Substitutions in a minibinder against a DUF6415 family protein

The starting design is a 74-residue, four-helix minibinder modelled against a DUF6415 family natural product biosynthesis protein. Every structure and binding outcome here is computed, not measured.

Target sequence: MDTPLGPEVLVGLLAKMHSWQPFDGDALLDDVAAALDDVAPEAEDIGELTARLSRHLVQLVHIAAAVQAERPDECIARLLAWARPLADAELPADRRESVGHVRRIGWAVDGLLERLVETRSLRAAA

Starting design: PSLPERHRALRNSEADKDFRLLIKKGKELRRLAEEAIRTGSEEVKRRVRETAREMDEIIRKYHLQGDFQSPLAQ

Predicted complex (target, then binder):
Amino acid sequence: MDTPLGPEVLVGLLAKMHSWQPFDGDALLDDVAAALDDVAPEAEDIGELTARLSRHLVQLVHIAAAVQAERPDECIARLLAWARPLADAELPADRRESVGHVRRIGWAVDGLLERLVETRSLRAAA
Amino acid sequence: PSLPERHRALRNSEADKDFRLLIKKGKELRRLAEEAIRTGSEEVKRRVRETAREMDEIIRKYHLQGDFQSPLAQ
């Protein structure tokens, strides 16, 4: 990490920082709670909630995949097999199907997070 | 434990503290990089490297490389 920090390197760093969307545990937990609420999300809110949850899911899939490469876990492998198709899926046009879709994503996010915490990969209560 | 109980535990965890710290350090790194460009100061550049290393430690601890590469990588 002793590369000279000339103007080109610093400009590249700023470009990287401007595109960065950091992992936000609080936002993730709020969005899971909204998706899994007994009261279904409003029709006008489902699109954005689904988009945010899909981004959370992609982040967790990347984390879980990295953890699997280092320390394989059968439960995480099963969760990943279930989560990957959901991360790639399109939001259904039908309202009832779209509520079911966002709730499945919410459960996938919650399940991956729970297992990563249990394996101490996120060190939630260590 | 119930969903609300698990979420409260996570919000009080070392992980949540580290994620918030990572966000704060990212904002600081941006400010320092802008200052380094403006001034060319070697002292400011040293702080850029230090802050980037601190971020890298958190990124590695939680396996965040798939989401965000280390700040000075590449």

Binder helix 1 rests on target Leu29 and pairs its arginines with target Asp26, Asp30, Asp110 and Glu114. Helix 2 follows a largely hydrophobic stretch from target Leu10 to Phe23. Helix 3 meets the target's N-terminal loop, the next binder loop lies along target Gln59 to Val67, and helix 4 sits against target Lys16 and Trp20.

Each candidate makes substitutions in the reference, the best binder so far, and they carry forward only if it becomes the new reference.

Candidate 1 combines Ala15Val, Glu34Ile and Gln69Asp. Binder Glu34 rests on target Leu14, while Ala15 grazes target Leu122 and Arg123, and Gln69 grazes target Lys16. By prediction, this mutant should bind far less avidly than the starting design. It has no reliable pose, so contacts cannot identify the cause.

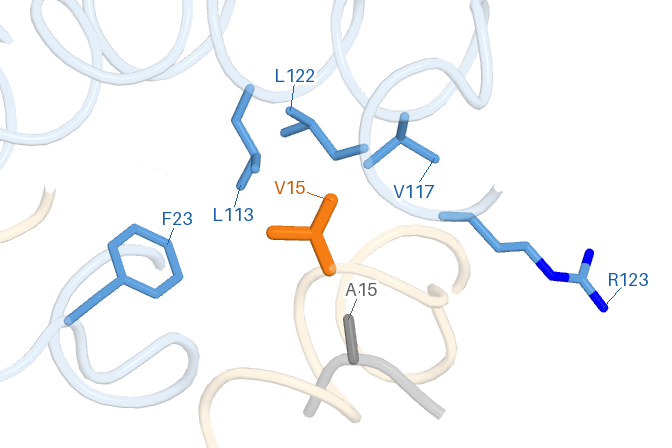
Binder Ala15Val near target Leu122 and Arg123, with the old side chain gray, the new one orange and target residues blue. Throughout, dashed lines are the polar contacts of just the one model drawn; the text follows the consensus of the predictions, so the two can differ.

Candidate 2 is Arg49Asn in helix 3, where the arginine lies against target Leu5 and hydrogen-bonds to the backbone of target Thr3. With it in place, the modelled binder plausibly binds far better, and it becomes the reference. Asparagine keeps both contacts and adds target Asp2, while binder Tyr62 leaves target Leu122. These modest shifts do not explain so large a gain.

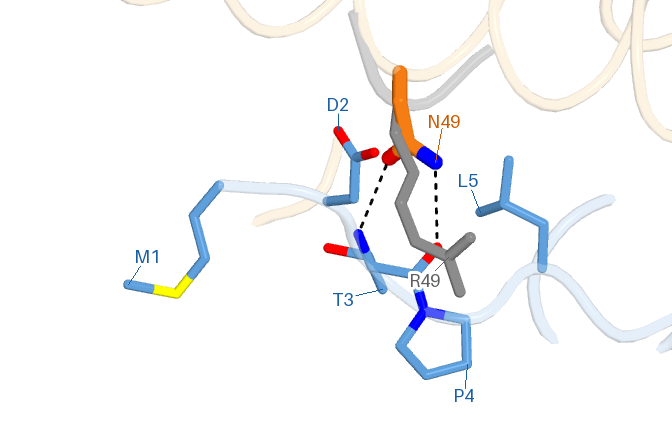
Binder Arg49Asn beside target Asp2, Thr3 and Leu5.

Candidate 3 is Arg30Lys in helix 2, where the arginine now touches target Leu14. Predicted binding is roughly maintained, and the reference stays. Lysine only brushes target Leu14 and His18, suggesting that close packing by this arginine matters little.

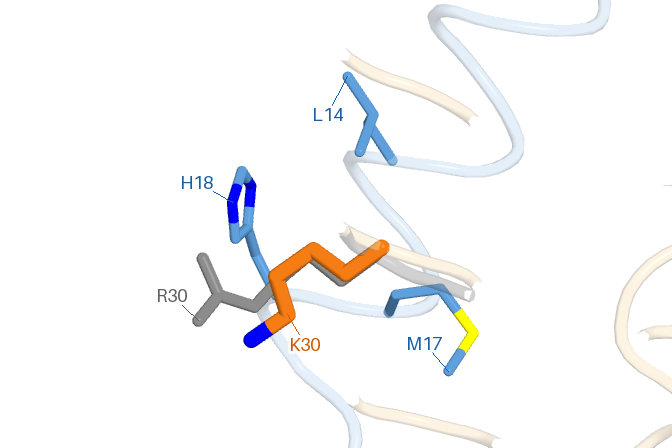
Binder Arg30Lys with target Leu14, Met17 and His18.

Candidate 4 combines Ala33Leu, Arg60Phe and Asp67His. Binder Ala33 sits on target Leu14, Arg60 has no steady partner, and loop residue Asp67 hydrogen-bonds to target Gln59 and touches target Ile63. According to the prediction, this variant binds far worse than the reference. No dependable pose emerges. Crowding at position 33 is possible, but no substitution is isolated.

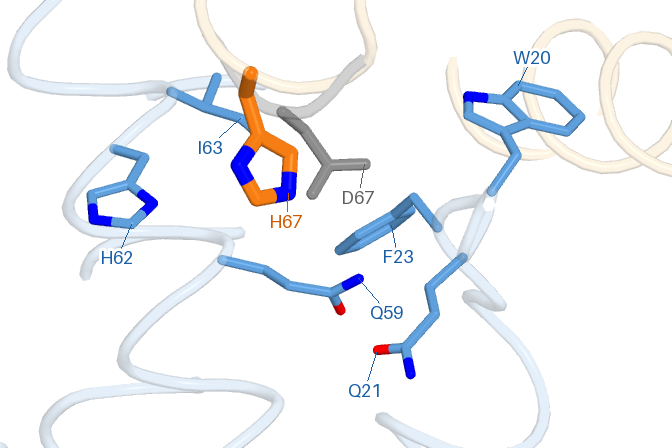
Binder Asp67His near target Gln59, His62 and Ile63.

Candidate 5 is Ile23Asn in helix 2, where the isoleucine covers target loop residues Pro22 and Asp24. It is a much weaker predicted hit than the reference. Asparagine keeps target Pro22 and hydrogen-bonds to the backbone of target Phe23, while contacts near the binder's C-terminus shift. The new bond probably cannot repay the loss of hydrophobic surface.

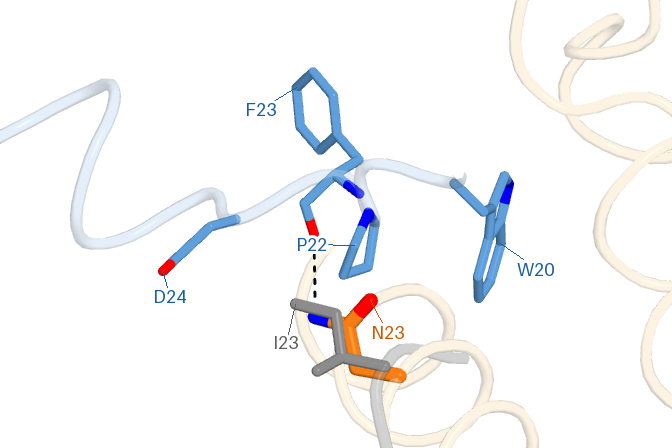
Binder Ile23Asn with target Pro22, Phe23 and Asp24.

Candidate 6 places Phe19Met, Ala33Gly and Ile37Met in helix 2. Binder Phe19 touches target Phe23, Ala33 meets target Leu14, and Ile37 spans target Leu10, Val11 and Leu14. The mutant is expected to bind far less avidly than the reference. Met19 retains its partner, but Gly33 makes only glancing contact and Met37 loses target Leu14. Thinner packing and a helix loosened by glycine may both contribute.

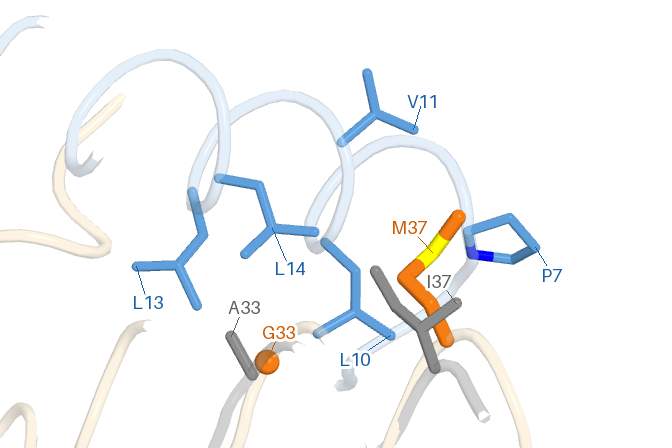
Binder Ile37Met and Ala33Gly with target Leu10, Val11 and Leu14.

Candidate 7 is Leu3Asn, at the start of helix 1, where the leucine meets target Leu36. In the model, the binder plausibly binds far worse. It cannot be placed with confidence, which suggests that this nonpolar contact helps seat the helix despite its peripheral position.

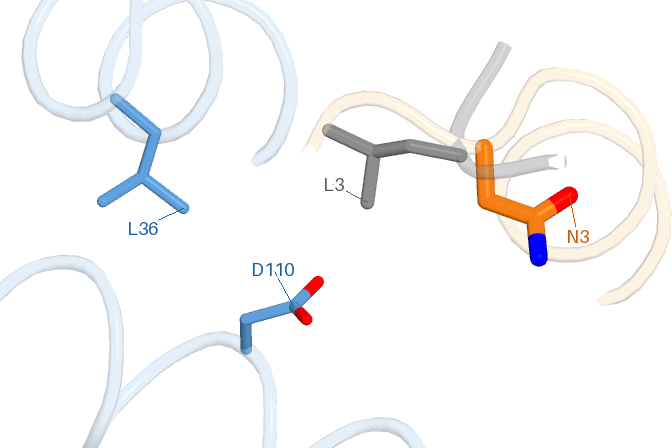
Binder Leu3Asn near target Leu36 and Asp110.

Candidate 8 is Ala36His in helix 2, where the alanine lies against target Leu10. With it applied, predicted binding is sharply reduced. The binder takes a different pose, in which histidine has no steady target contact. The ring probably does not fit where a methyl group did.

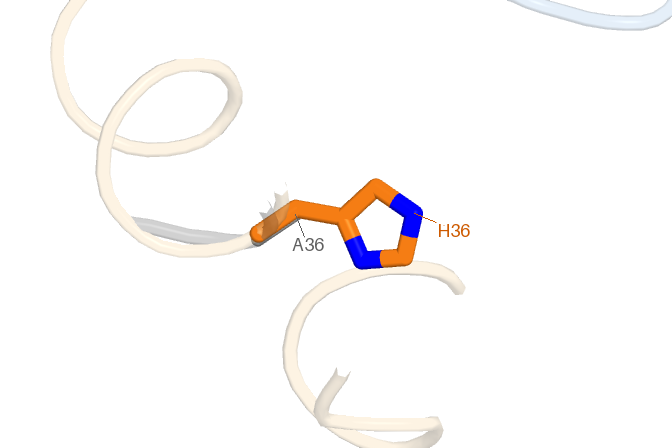
Binder Ala36His, with the reference binder laid onto the candidate's pose.

Candidate 9 combines Arg11Tyr, Phe19Tyr and Tyr62Gln. Binder Arg11 forms salt bridges with target Asp26 and Asp30 and touches target Leu29. Phe19 meets target Phe23, and Tyr62 grazes target Ile63. The prediction has this variant binding far worse than the reference, with no trustworthy pose. Removing a positive charge beside two aspartates is one possible cause.

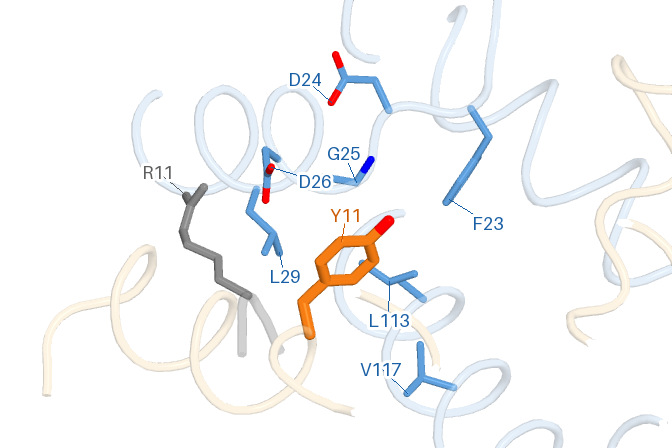
Binder Arg11Tyr laid onto the reference pose, near target Asp26 and Leu29.

Candidate 10 combines Arg6Met, Arg53Tyr and Gln69Arg. Binder Arg6 pairs with target Asp110 and Glu114, Arg53 pairs with target Asp2, and Gln69 skims target Lys16. It is a weaker predicted hit than the reference. Met6 lies on target Leu113 and Glu114, while Tyr53 and Arg69 find no steady partner, and binder His7 loses its hydrogen bond to target Asp110. The lost polar contacts likely outweigh the new packing.

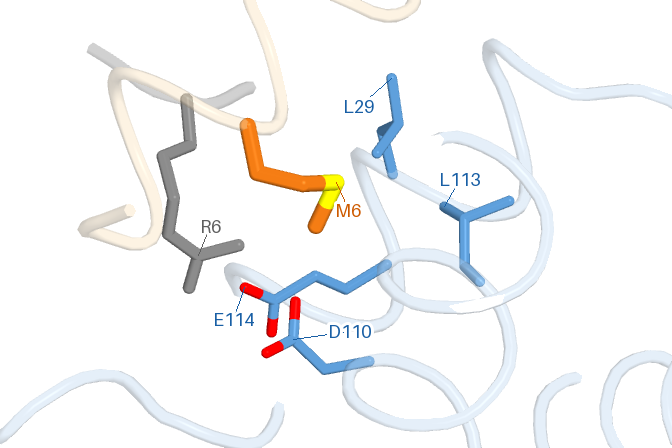
Binder Arg6Met with target Asp110, Leu113 and Glu114.

Candidate 11 is Asp67Leu, replacing the loop aspartate that hydrogen-bonds to target Gln59 and touches target Ile63. By prediction, the mutant should bind far less avidly than the reference. Leucine contacts target Gln59, His62 and Ile63, but binder Phe68 loses target Lys16 and binder Leu72 loses target Leu5. Aspartate may help shape the loop that positions helix 4.

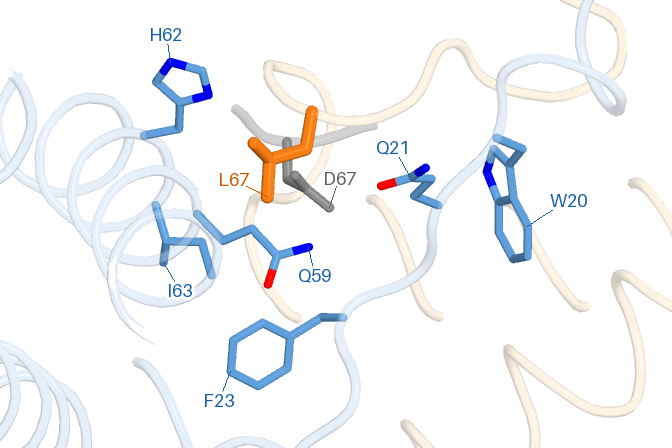
Binder Asp67Leu with target Gln59, His62 and Ile63.

Candidate 12 combines Leu3Asn, Arg30Gln and Ala33Val. Binder Leu3 touches target Leu36, and the other two rest on target Leu14. With these in place, the modelled binder plausibly binds far worse. Gln30 reaches target Met17 and hydrogen-bonds to target His18, and Val33 meets target Leu10, Leu13 and Leu14, but Asn3 has no lasting contact. Leu3Asn, very costly alone, could account for the result.

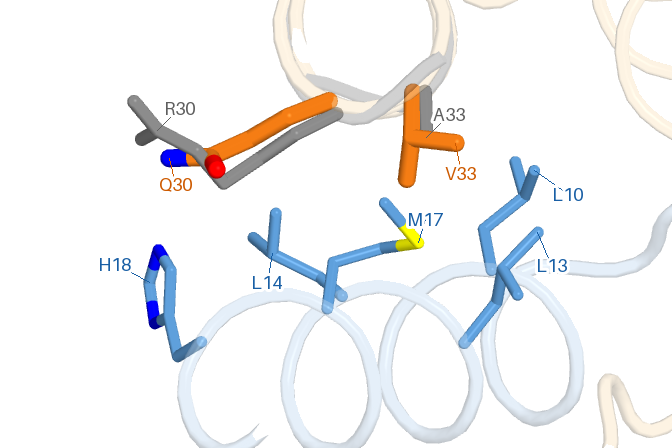
Binder Ala33Val and Arg30Gln with target Leu14, Met17 and His18.

Candidate 13 combines Arg6Ile, Phe68His and Leu72Ile. Binder Arg6 bridges to target Asp110 and Glu114. In helix 4, Phe68 lies on target Lys16 and Trp20, and Leu72 on target Leu5 and Leu13. Computed binding is greatly reduced, and the pose is uncertain. Lost charge pairing, altered hydrophobic packing or both could be responsible.

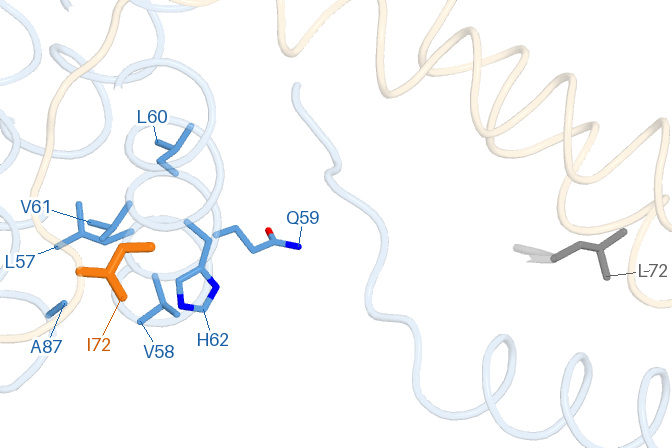
Binder Leu72Ile laid onto the reference pose, near target Val58, Gln59 and His62.

Candidate 14 is Arg20His in helix 2, where the arginine forms a salt bridge with target Asp26. According to the prediction, the variant binds far worse than the reference. Histidine still hydrogen-bonds to that aspartate, but it is shorter and mostly neutral, so charge and reach appear to matter here.

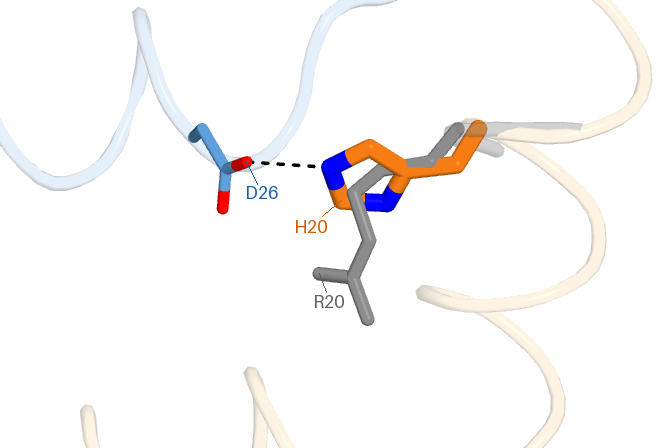
Binder Arg20His beside target Asp26.

Candidate 15 is Leu10Ile in helix 1, where the leucine touches target Leu29 and Val117. It is a comparable predicted hit, and the reference stays. Isoleucine meets target Leu29 and Leu113, so this patch seems to accept either shape. Binder Asp67 also loses its hydrogen bond to target Gln59, suggesting that this bond is dispensable.

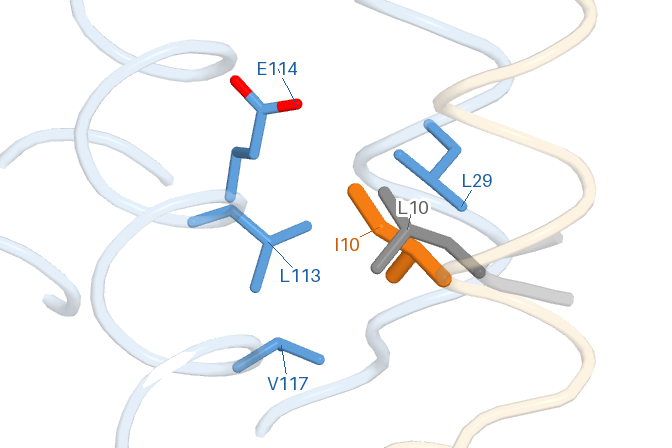
Binder Leu10Ile with target Leu29, Leu113 and Val117.

Candidate 16 combines Asp16Lys, Ala33Trp and Lys45Met. Binder Asp16 lies near the like-charged target Asp26, Ala33 sits on target Leu14, and Lys45 touches target Leu5 and hydrogen-bonds to its backbone. The mutant is expected to bind far less avidly than the reference. No convincing pose results. The bulk of tryptophan may overwhelm any relief of charge repulsion, though the effects cannot be separated.

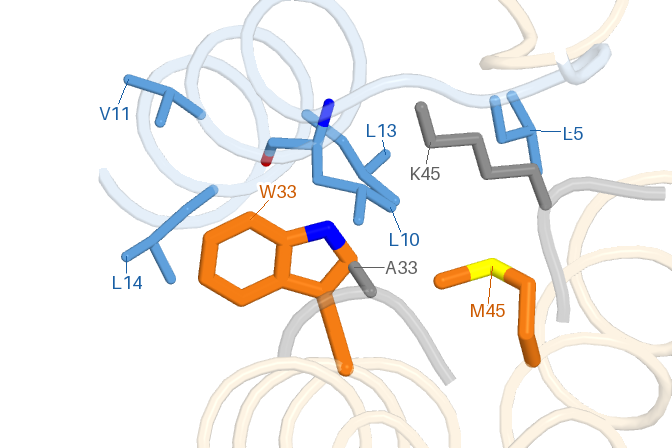
Binder Ala33Trp and Lys45Met near target Leu5, Leu10 and Leu14.

Candidate 17 combines Ile37Leu, Asn49Arg and Pro71Val. Binder Ile37 covers target Leu10, Val11 and Leu14, Asn49 engages target Asp2, Thr3 and Leu5, and Pro71 grazes target Leu13 and Lys16. The modelled binder plausibly binds better, and it becomes the reference. Leu37 trades target Leu14 for Pro7, Arg49 keeps the asparagine's contacts, and Val71 settles onto target Leu13 and Lys16. Binder Arg30 and Phe68 also gain target Met17. Fuller hydrophobic packing is a likely reason, though no single substitution can take the credit.

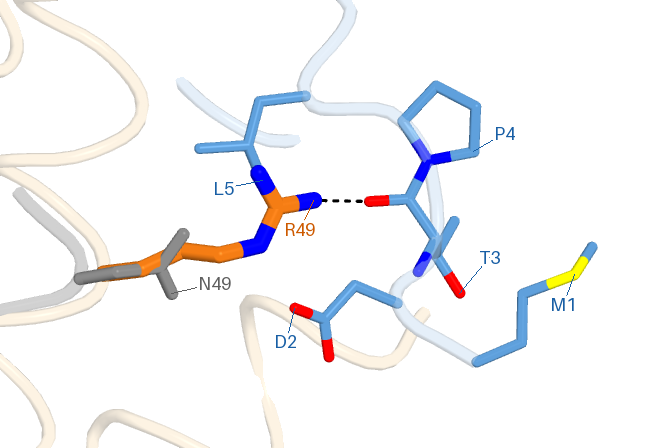
Binder Asn49Arg beside target Asp2, Thr3 and Leu5.

Candidate 17 is the best overall and is predicted to bind far better than the start. With Arg49 restored, it differs from the start only by Ile37Leu and Pro71Val.

Final design: PSLPERHRALRNSEADKDFRLLIKKGKELRRLAEEALRTGSEEVKRRVRETAREMDEIIRKYHLQGDFQSVLAQ

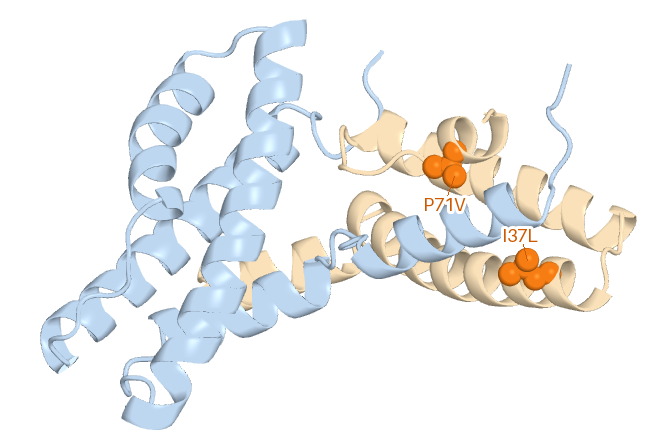
The final complex, with the target pale blue, the binder pale orange and the Ile37Leu and Pro71Val side chains as orange spheres.

The predictions favor a binder that meets the target's acidic patches with long, positive side chains. The clearest case is binder Arg20 against target Asp26, while support for binder Arg6 and Arg11 comes only from combined substitutions. They also favor hydrophobic side chains at binder positions 3 and 23, leucine or isoleucine at 10, and aspartate over leucine at 67.

Along the target's leucine-rich first helix, the favored arrangement is a small alanine at binder position 36 and probably 33, with binder Leu37 and Val71 together and Phe68 reaching target Trp20. Binder position 30 accepts arginine or lysine. At 49, both asparagine and arginine hydrogen-bond to the target backbone, with asparagine much preferred in the starting background. The predictions argue against adding bulk at the close-packed alanines, putting asparagine in place of hydrophobic contacts, and removing the charge that faces target Asp26.